Target, a cyclic nucleotide-binding domain-containing protein from Pseudomonadota (possibly a single domain of it): MTRLIINSFIYSAALLMIPLEKIIVLNKVPLFAMLKTEDLHMISTIATEEAYEGGHVLFYEGDIGDKLFIIVSGAVTILKNKDGVEVPLITLKENEILGELALFDAETRTATARCTGPCTFLVIERNDIEQLAHEYPAIAFGFIKALMSRMRGMINNKK

Starting design, a 70-residue minibinder: PGPAEIERLRRLVLPAYAILLARLRRYLLAQSDADPGDPESMRRWDQAADDLEPAINDVEVKMGNYENAL

The site centres on a largely helical stretch of the target, where Phe141, Ile144, Leu147, Met148, Met151, Met154 and Ile155 form a hydrophobic surface together with Phe104 from another helix. The target's Lys145, Arg152 and Lys158 add positive charge along the same stretch. The starting binder lays two helices across this surface. Both contribute hydrophobic side chains, and helix 2 also meets the basic residues with acidic ones.

All structures and binding outcomes here are computed predictions, plausible but not measured. Each design is compared with the reference, meaning the best design so far, which is initially the starting sequence. Substitutions are always in the binder, and any residue numbered above 70 belongs to the target.

## Design 1: Arg25Lys

The bottom line on Arg25Lys is that predicted binding is essentially unaffected. In helix 1, Arg25 hydrogen-bonds to the backbone of target Phe104 and rests against Asp105. Lysine gives up these contacts and forms a salt bridge with target Glu107, while binder Tyr27 gains a hydrogen bond to the backbone of Met154. One set of polar contacts appears to be traded for another of similar value, and Arg25 stays.

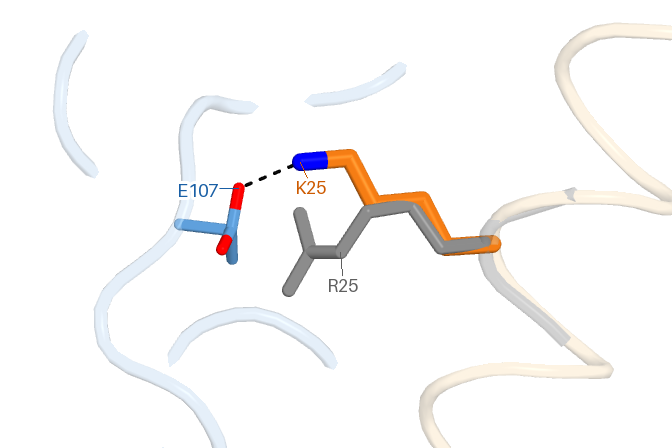
Arg25Lys near target Glu107, with the old binder laid onto the new pose and the old side chain in gray, the new one in orange and the target residue in blue. In every panel, a dashed line is a polar contact in that particular model; some don't hold up in repeat predictions, and the text doesn't count them.

## Design 2: Tyr17Trp

Grafting Tyr17Trp onto the reference leaves its modelled grip on the target about the same. Tyr17 in helix 1 lies against target Ile144, and the larger indole reaches Phe104 and Leu147 as well. However, binder Val13 loses its contact with target Phe141, which may offset the extra coverage. The reference keeps Tyr17.

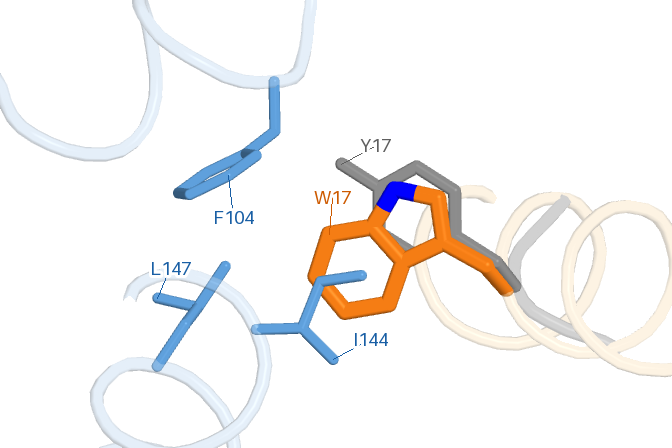
Tyr17Trp with target Phe104, Ile144 and Leu147, the old binder overlaid on the new pose.

## Design 3: Glu67Asp

Checked in silico, Glu67Asp looks like a wash. Either acid, near the end of helix 2, forms a salt bridge with target Lys145, which suggests that the pairing tolerates a shorter side chain. Binder Ile56 loses contact with target Met148 at no evident cost. Glu67 is retained.

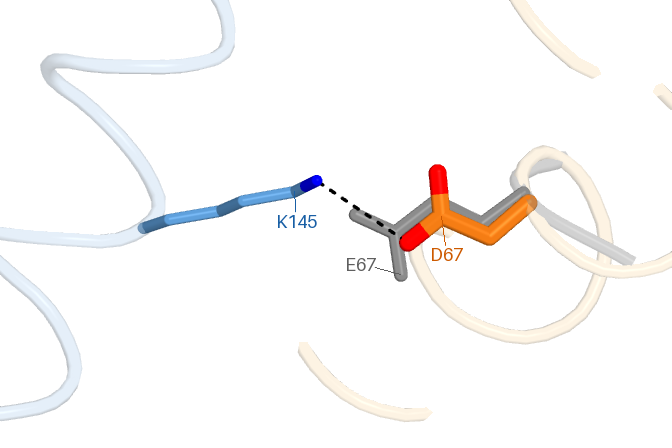
Glu67Asp beside target Lys145, the old binder overlaid on the new pose.

## Design 4: Asp46Trp

Asp46Trp is flagged by the prediction as probably looser than the reference. Asp46 in helix 2 makes a salt bridge with target Lys158, which a bulky, neutral tryptophan cannot reproduce. Losing that charge pair is a reasonable explanation, but the variant cannot be placed reliably on the target, so its new contacts are unknown. Asp46 stays.

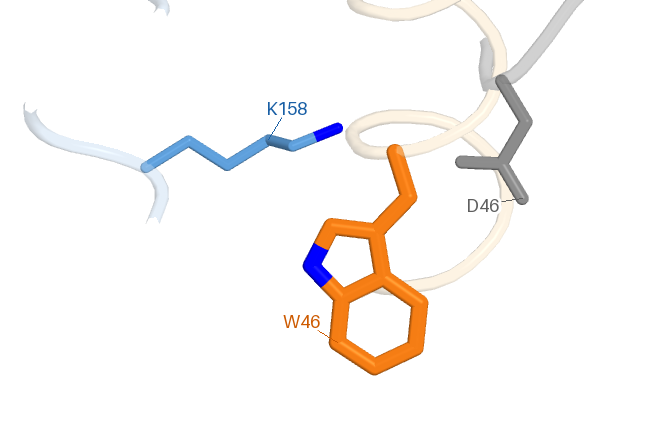
Asp46Trp shown with target Lys158.

## Design 5: Tyr66Ile

The Tyr66Ile variant is expected to bind the target about as well as the reference. Tyrosine and isoleucine both sit against target Phe141 from the end of helix 2, so this contact does not seem to require an aromatic ring. Binder Leu28 also picks up target Leu101, and binder Glu53 pairs with Arg152, without a net benefit. Tyr66 is kept.

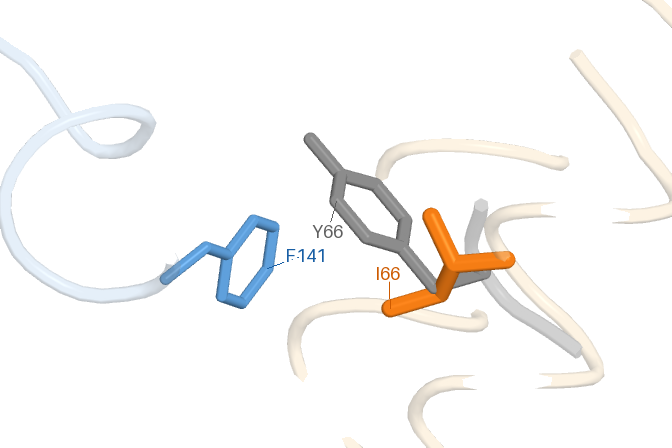
Tyr66Ile beside target Phe141, the old binder overlaid on the new pose.

## Design 6: Leu20Lys

For the Leu20Lys variant, predicted affinity falls relative to the reference. Leu20 in helix 1 meets target Met151 in the middle of the hydrophobic surface. The modelled placement of the lysine variant is too uncertain to read contacts from, but the likely problem is the cost of burying a charge among nonpolar side chains. Leu20 remains.

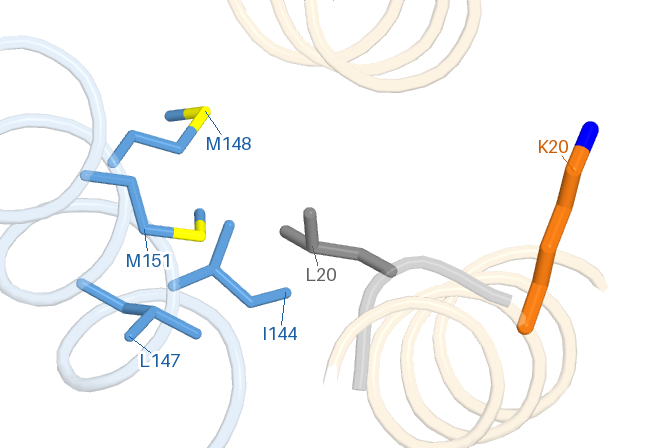
Leu20Lys among target Ile144, Leu147, Met148 and Met151, the variant overlaid on the earlier design's pose.

## Design 7: Leu24Tyr

For Leu24Tyr, the bottom line is improved predicted binding. Leu24 in helix 1 makes purely nonpolar contacts with target Phe104, Leu147 and Met151. Tyrosine keeps Leu147 and Met151, exchanges Phe104 for Leu101 and Met154, and hydrogen-bonds to Glu100. The gain plausibly comes from a ring that suits the hydrophobic surface while carrying a hydroxyl out to a nearby acid. This design becomes the reference.

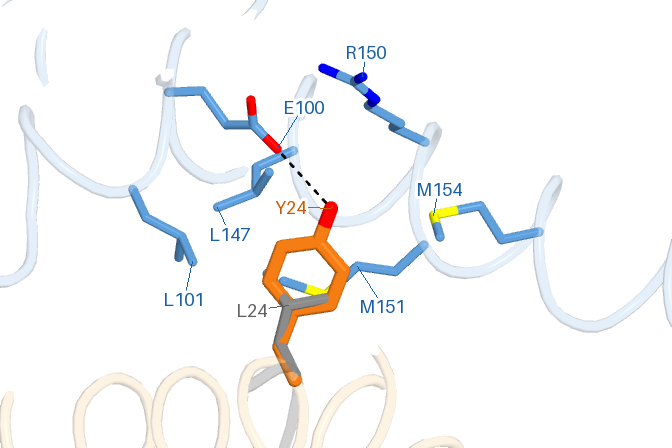
Leu24Tyr with target Glu100, Leu101, Leu147, Arg150, Met151 and Met154, the old binder overlaid on the new pose.

## Design 8: Asp33Glu

Adding Asp33Glu to the reference, which now carries Tyr24, leaves its predicted hold on the target much as it was. Asp33, at the end of helix 1, only grazes target Lys82. Glutamate is longer but finds no consistent partner, so the extra reach yields no stable salt bridge. Asp33 stays.

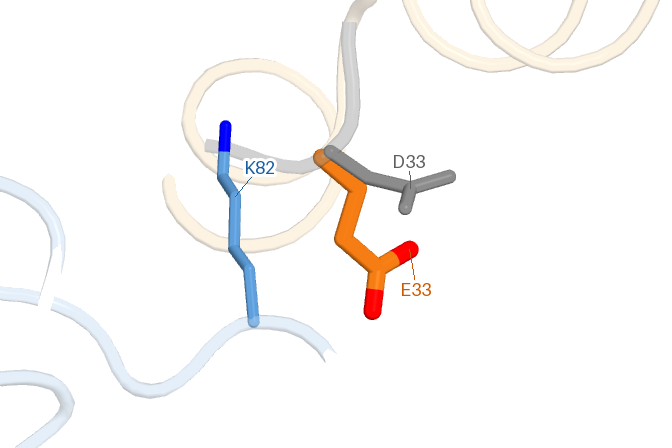
Asp33Glu shown with target Lys82.

## Design 9: Ala34Met

In silico, Ala34Met looks like neither an upgrade nor a downgrade. Position 34 lies in the loop after helix 1, where alanine and methionine alike make only glancing contact with target Lys82. The larger side chain apparently has little surface to settle on here, and it is not carried forward.

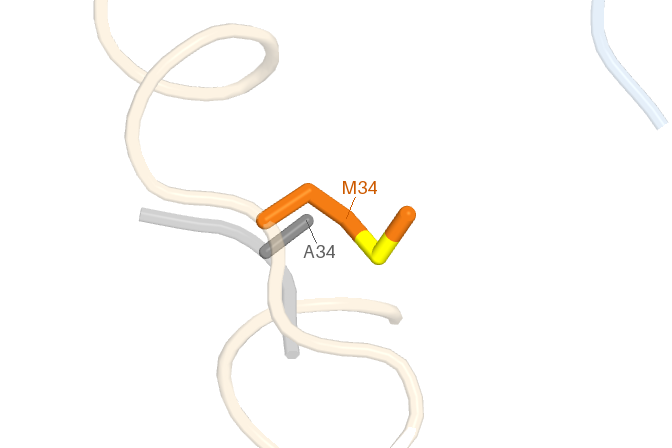
Ala34Met, with no target residue close enough to be drawn.

## Design 10: Glu60Asp

Glu60Asp is flagged as probably indistinguishable from the reference in computed binding. From helix 2, both glutamate and aspartate form a salt bridge with target Arg152. As at position 67, the charge pair survives the loss of a methylene group, which may be why little changes. The reference keeps Glu60.

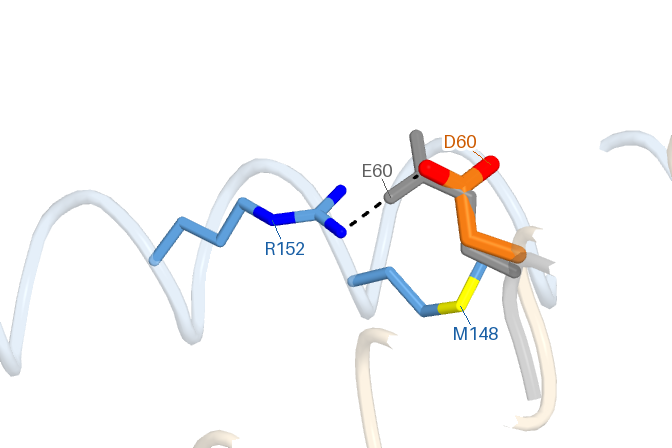
Glu60Asp with target Met148 and Arg152.

## Design 11: Asn57Trp

The Asn57Trp variant is predicted to bind about as avidly as the reference. Asn57 in helix 2 hydrogen-bonds to target Arg152, whereas tryptophan merely brushes it. That hydrogen bond seems dispensable, perhaps because binder Glu60 is also available to engage the arginine. Asn57 is retained.

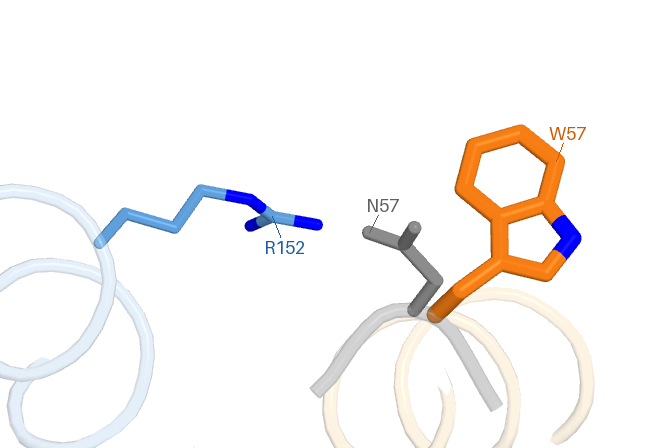
Asn57Trp beside target Arg152.

## Design 12: Leu28Arg

With Leu28Arg, computed affinity for the target stays level with the reference. Leu28 in helix 1 lightly touches target Leu101, Thr110 and Met154. Arginine lies along Met154 and forms a salt bridge with Glu100. The cost of drawing charged groups out of water may cancel the value of the new pair. Leu28 stays.

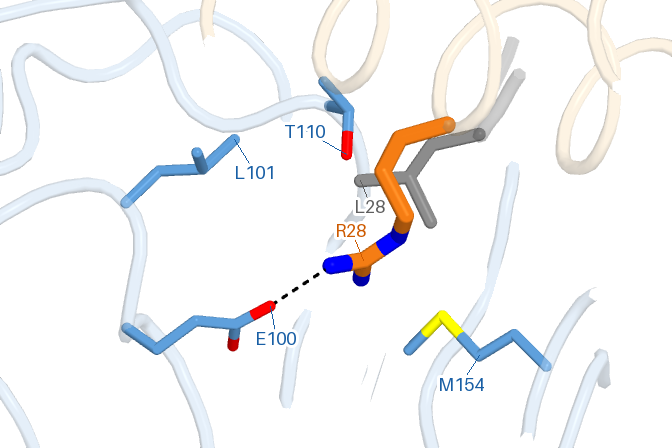
Leu28Arg with target Glu100, Leu101, Thr110 and Met154.

## Design 13: Ser32Met

The upshot of Ser32Met is stronger predicted binding. Ser32, near the end of helix 1, contacts target Lys80 and makes a backbone hydrogen bond to Lys82. Methionine preserves both and extends onto Leu89 in a target strand and Thr110 and Ala111 in a loop. Its long, flexible, nonpolar side chain probably covers a patch that serine is too short to reach. The reference now carries Leu24Tyr/Ser32Met.

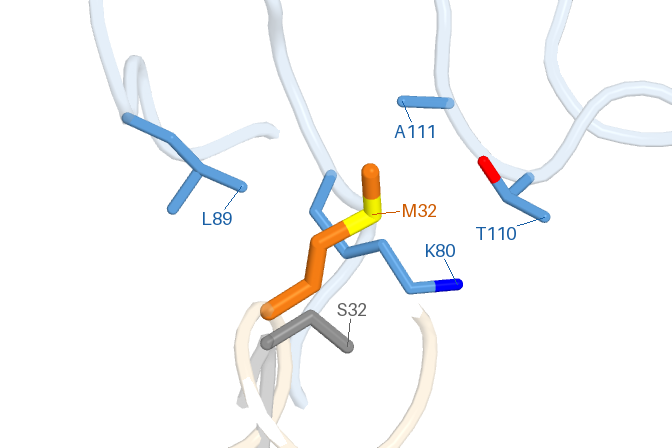
Ser32Met with target Lys80, Leu89, Thr110 and Ala111.

## Design 14: Leu28Pro

Grafting Leu28Pro onto the reference greatly loosens its modelled grip. Leu28 now rests on target Leu101, whereas proline contacts Leu89, and changes spread along helix 1. Binder Tyr24 loses its hydrogen bond to target Glu100, Arg25 loses Glu107, and Leu21 shifts from Phe104 to Asp105. New contacts from binder Val13 to Phe141 and from Tyr17 to Leu147 do not compensate.

Proline lacks the amide hydrogen needed for helical hydrogen bonding. Since arginine is tolerated here, a distorted helix is a likelier cause than the loss of leucine itself. The substitution is dropped.

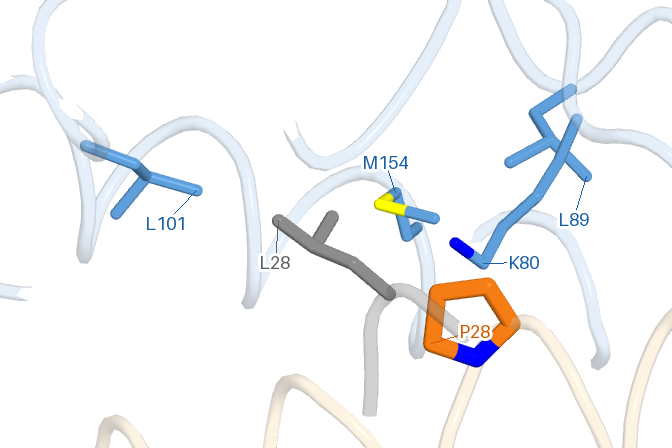
Leu28Pro with target Lys80, Leu89, Leu101 and Met154.

## Design 15: Trp45Ala

Checked computationally, Trp45Ala looks like a downgrade. Trp45 in helix 2 lies against target Lys158, and a broad indole is a good partner for lysine's aliphatic chain and charged tip. Alanine makes no lasting contact with the target, and binder Ala49 loses touch with Lys158 too, suggesting that this end of the interface slackens. Trp45 is kept.

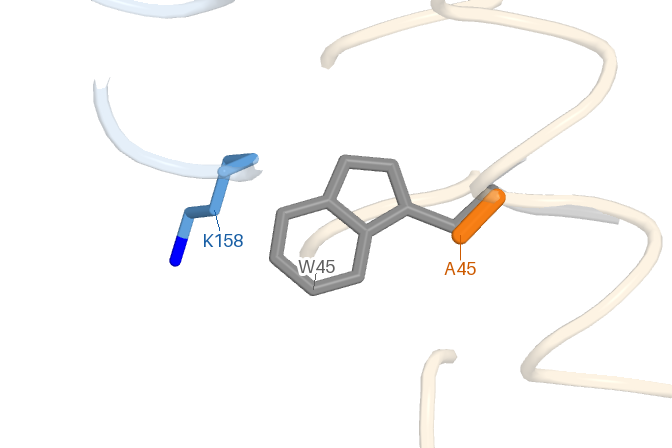
Trp45Ala shown with target Lys158.

## Design 16: Ile56Tyr

The prediction flags Ile56Tyr as probably looser than the reference. Ile56 in helix 2 nestles against target Met148, Met151 and Arg152. Tyrosine keeps these contacts and adds a hydrogen bond to Arg152, while binder Val13 gains Phe141. However, binder Leu52 comes away from Met151, and Tyr27 loses its hydrogen bond to the backbone of target Met154. The larger ring may disturb the fit of other residues by more than its own new bond is worth. Ile56 stays.

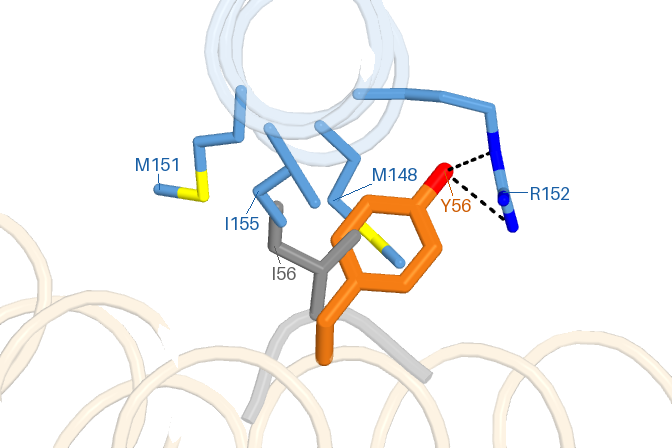
Ile56Tyr with target Met148, Met151, Arg152 and Ile155.

## Design 17: Trp45Leu

The Trp45Leu variant is expected to bind less avidly than the reference. Leucine only skims target Lys158, where tryptophan makes steady contact, and the salt bridge from binder Glu53 to target Lys159 disappears. Together with the alanine result, this suggests that hydrophobicity alone is not enough and that the size or aromatic face of the indole matters. Trp45 remains.

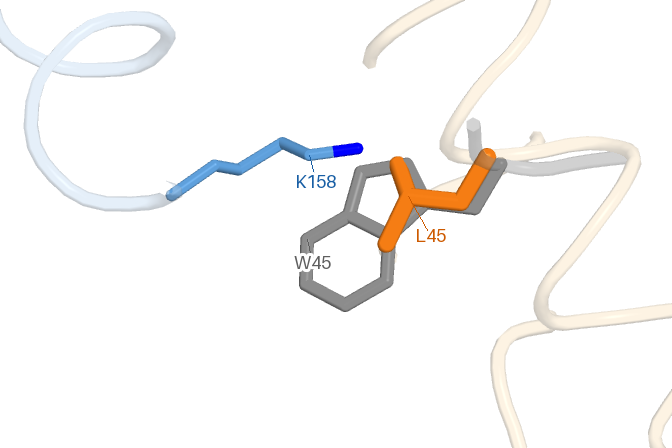
Trp45Leu shown with target Lys158.

## Design 18: Val13Phe

For the Val13Phe variant, predicted affinity rises relative to the reference. Val13 in helix 1 has no consistent target contact in the reference, and phenylalanine only just reaches target Ile144, which hardly explains the result. The benefit may be indirect, since binder Glu67 and Leu70 both gain contact with target Phe141. The substitution is carried forward.

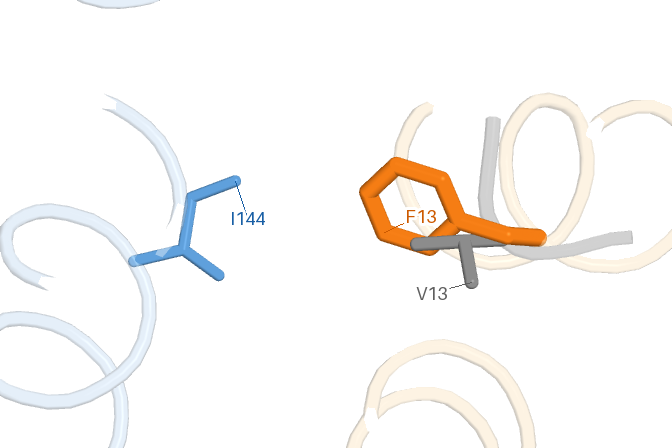
Val13Phe near target Ile144.

## Final design and what the target favors

The best design overall is Val13Phe/Leu24Tyr/Ser32Met. It is predicted to bind far better than the starting design, and its interface is modelled with confidence.

Final sequence: PGPAEIERLRRLFLPAYAILLARYRRYLLAQMDADPGDPESMRRWDQAADDLEPAINDVEVKMGNYENAL

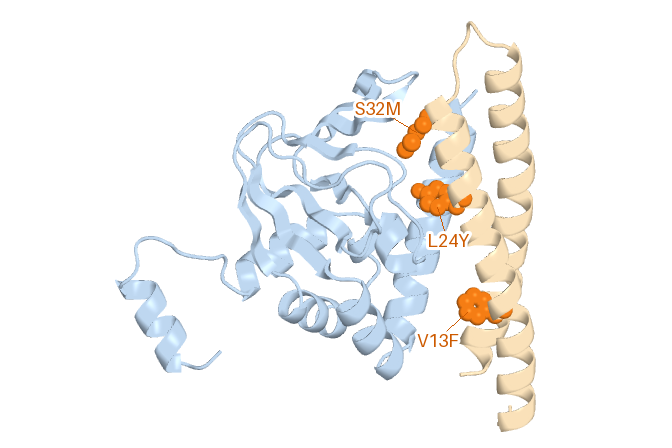
The whole final complex, with the target in pale blue, the binder in pale orange and the side chains that differ from the start as orange spheres.

The predictions favor a nonpolar centre, with binder Leu20, Leu52, Ile56 and Val59 covering the surface around target Met148 and Met151. Binder Tyr17, Leu21, Met63 and Tyr66 continue that cover toward target Phe104, Phe141 and Ile144. Along helix 1, the preferred side chains are a tyrosine at 24 that reaches target Glu100, a long nonpolar residue such as methionine at 32 for the patch around Leu89, and phenylalanine at 13, whose role is less clear.

Around target Lys158, the predictions favor a large aromatic at binder position 45 and an acid at 46. Acids at 60 and 67 pair with target Arg152 and Lys145, and either length serves. The substitutions tried at 17, 25, 33, 34, 57 and 66 make little difference, even where they add contacts. The things to avoid, by these predictions, are a charge such as lysine at 20, a bulky ring at 56, a smaller side chain at 45, tryptophan in place of the acid at 46 and, above all, proline within helix 1 at 28.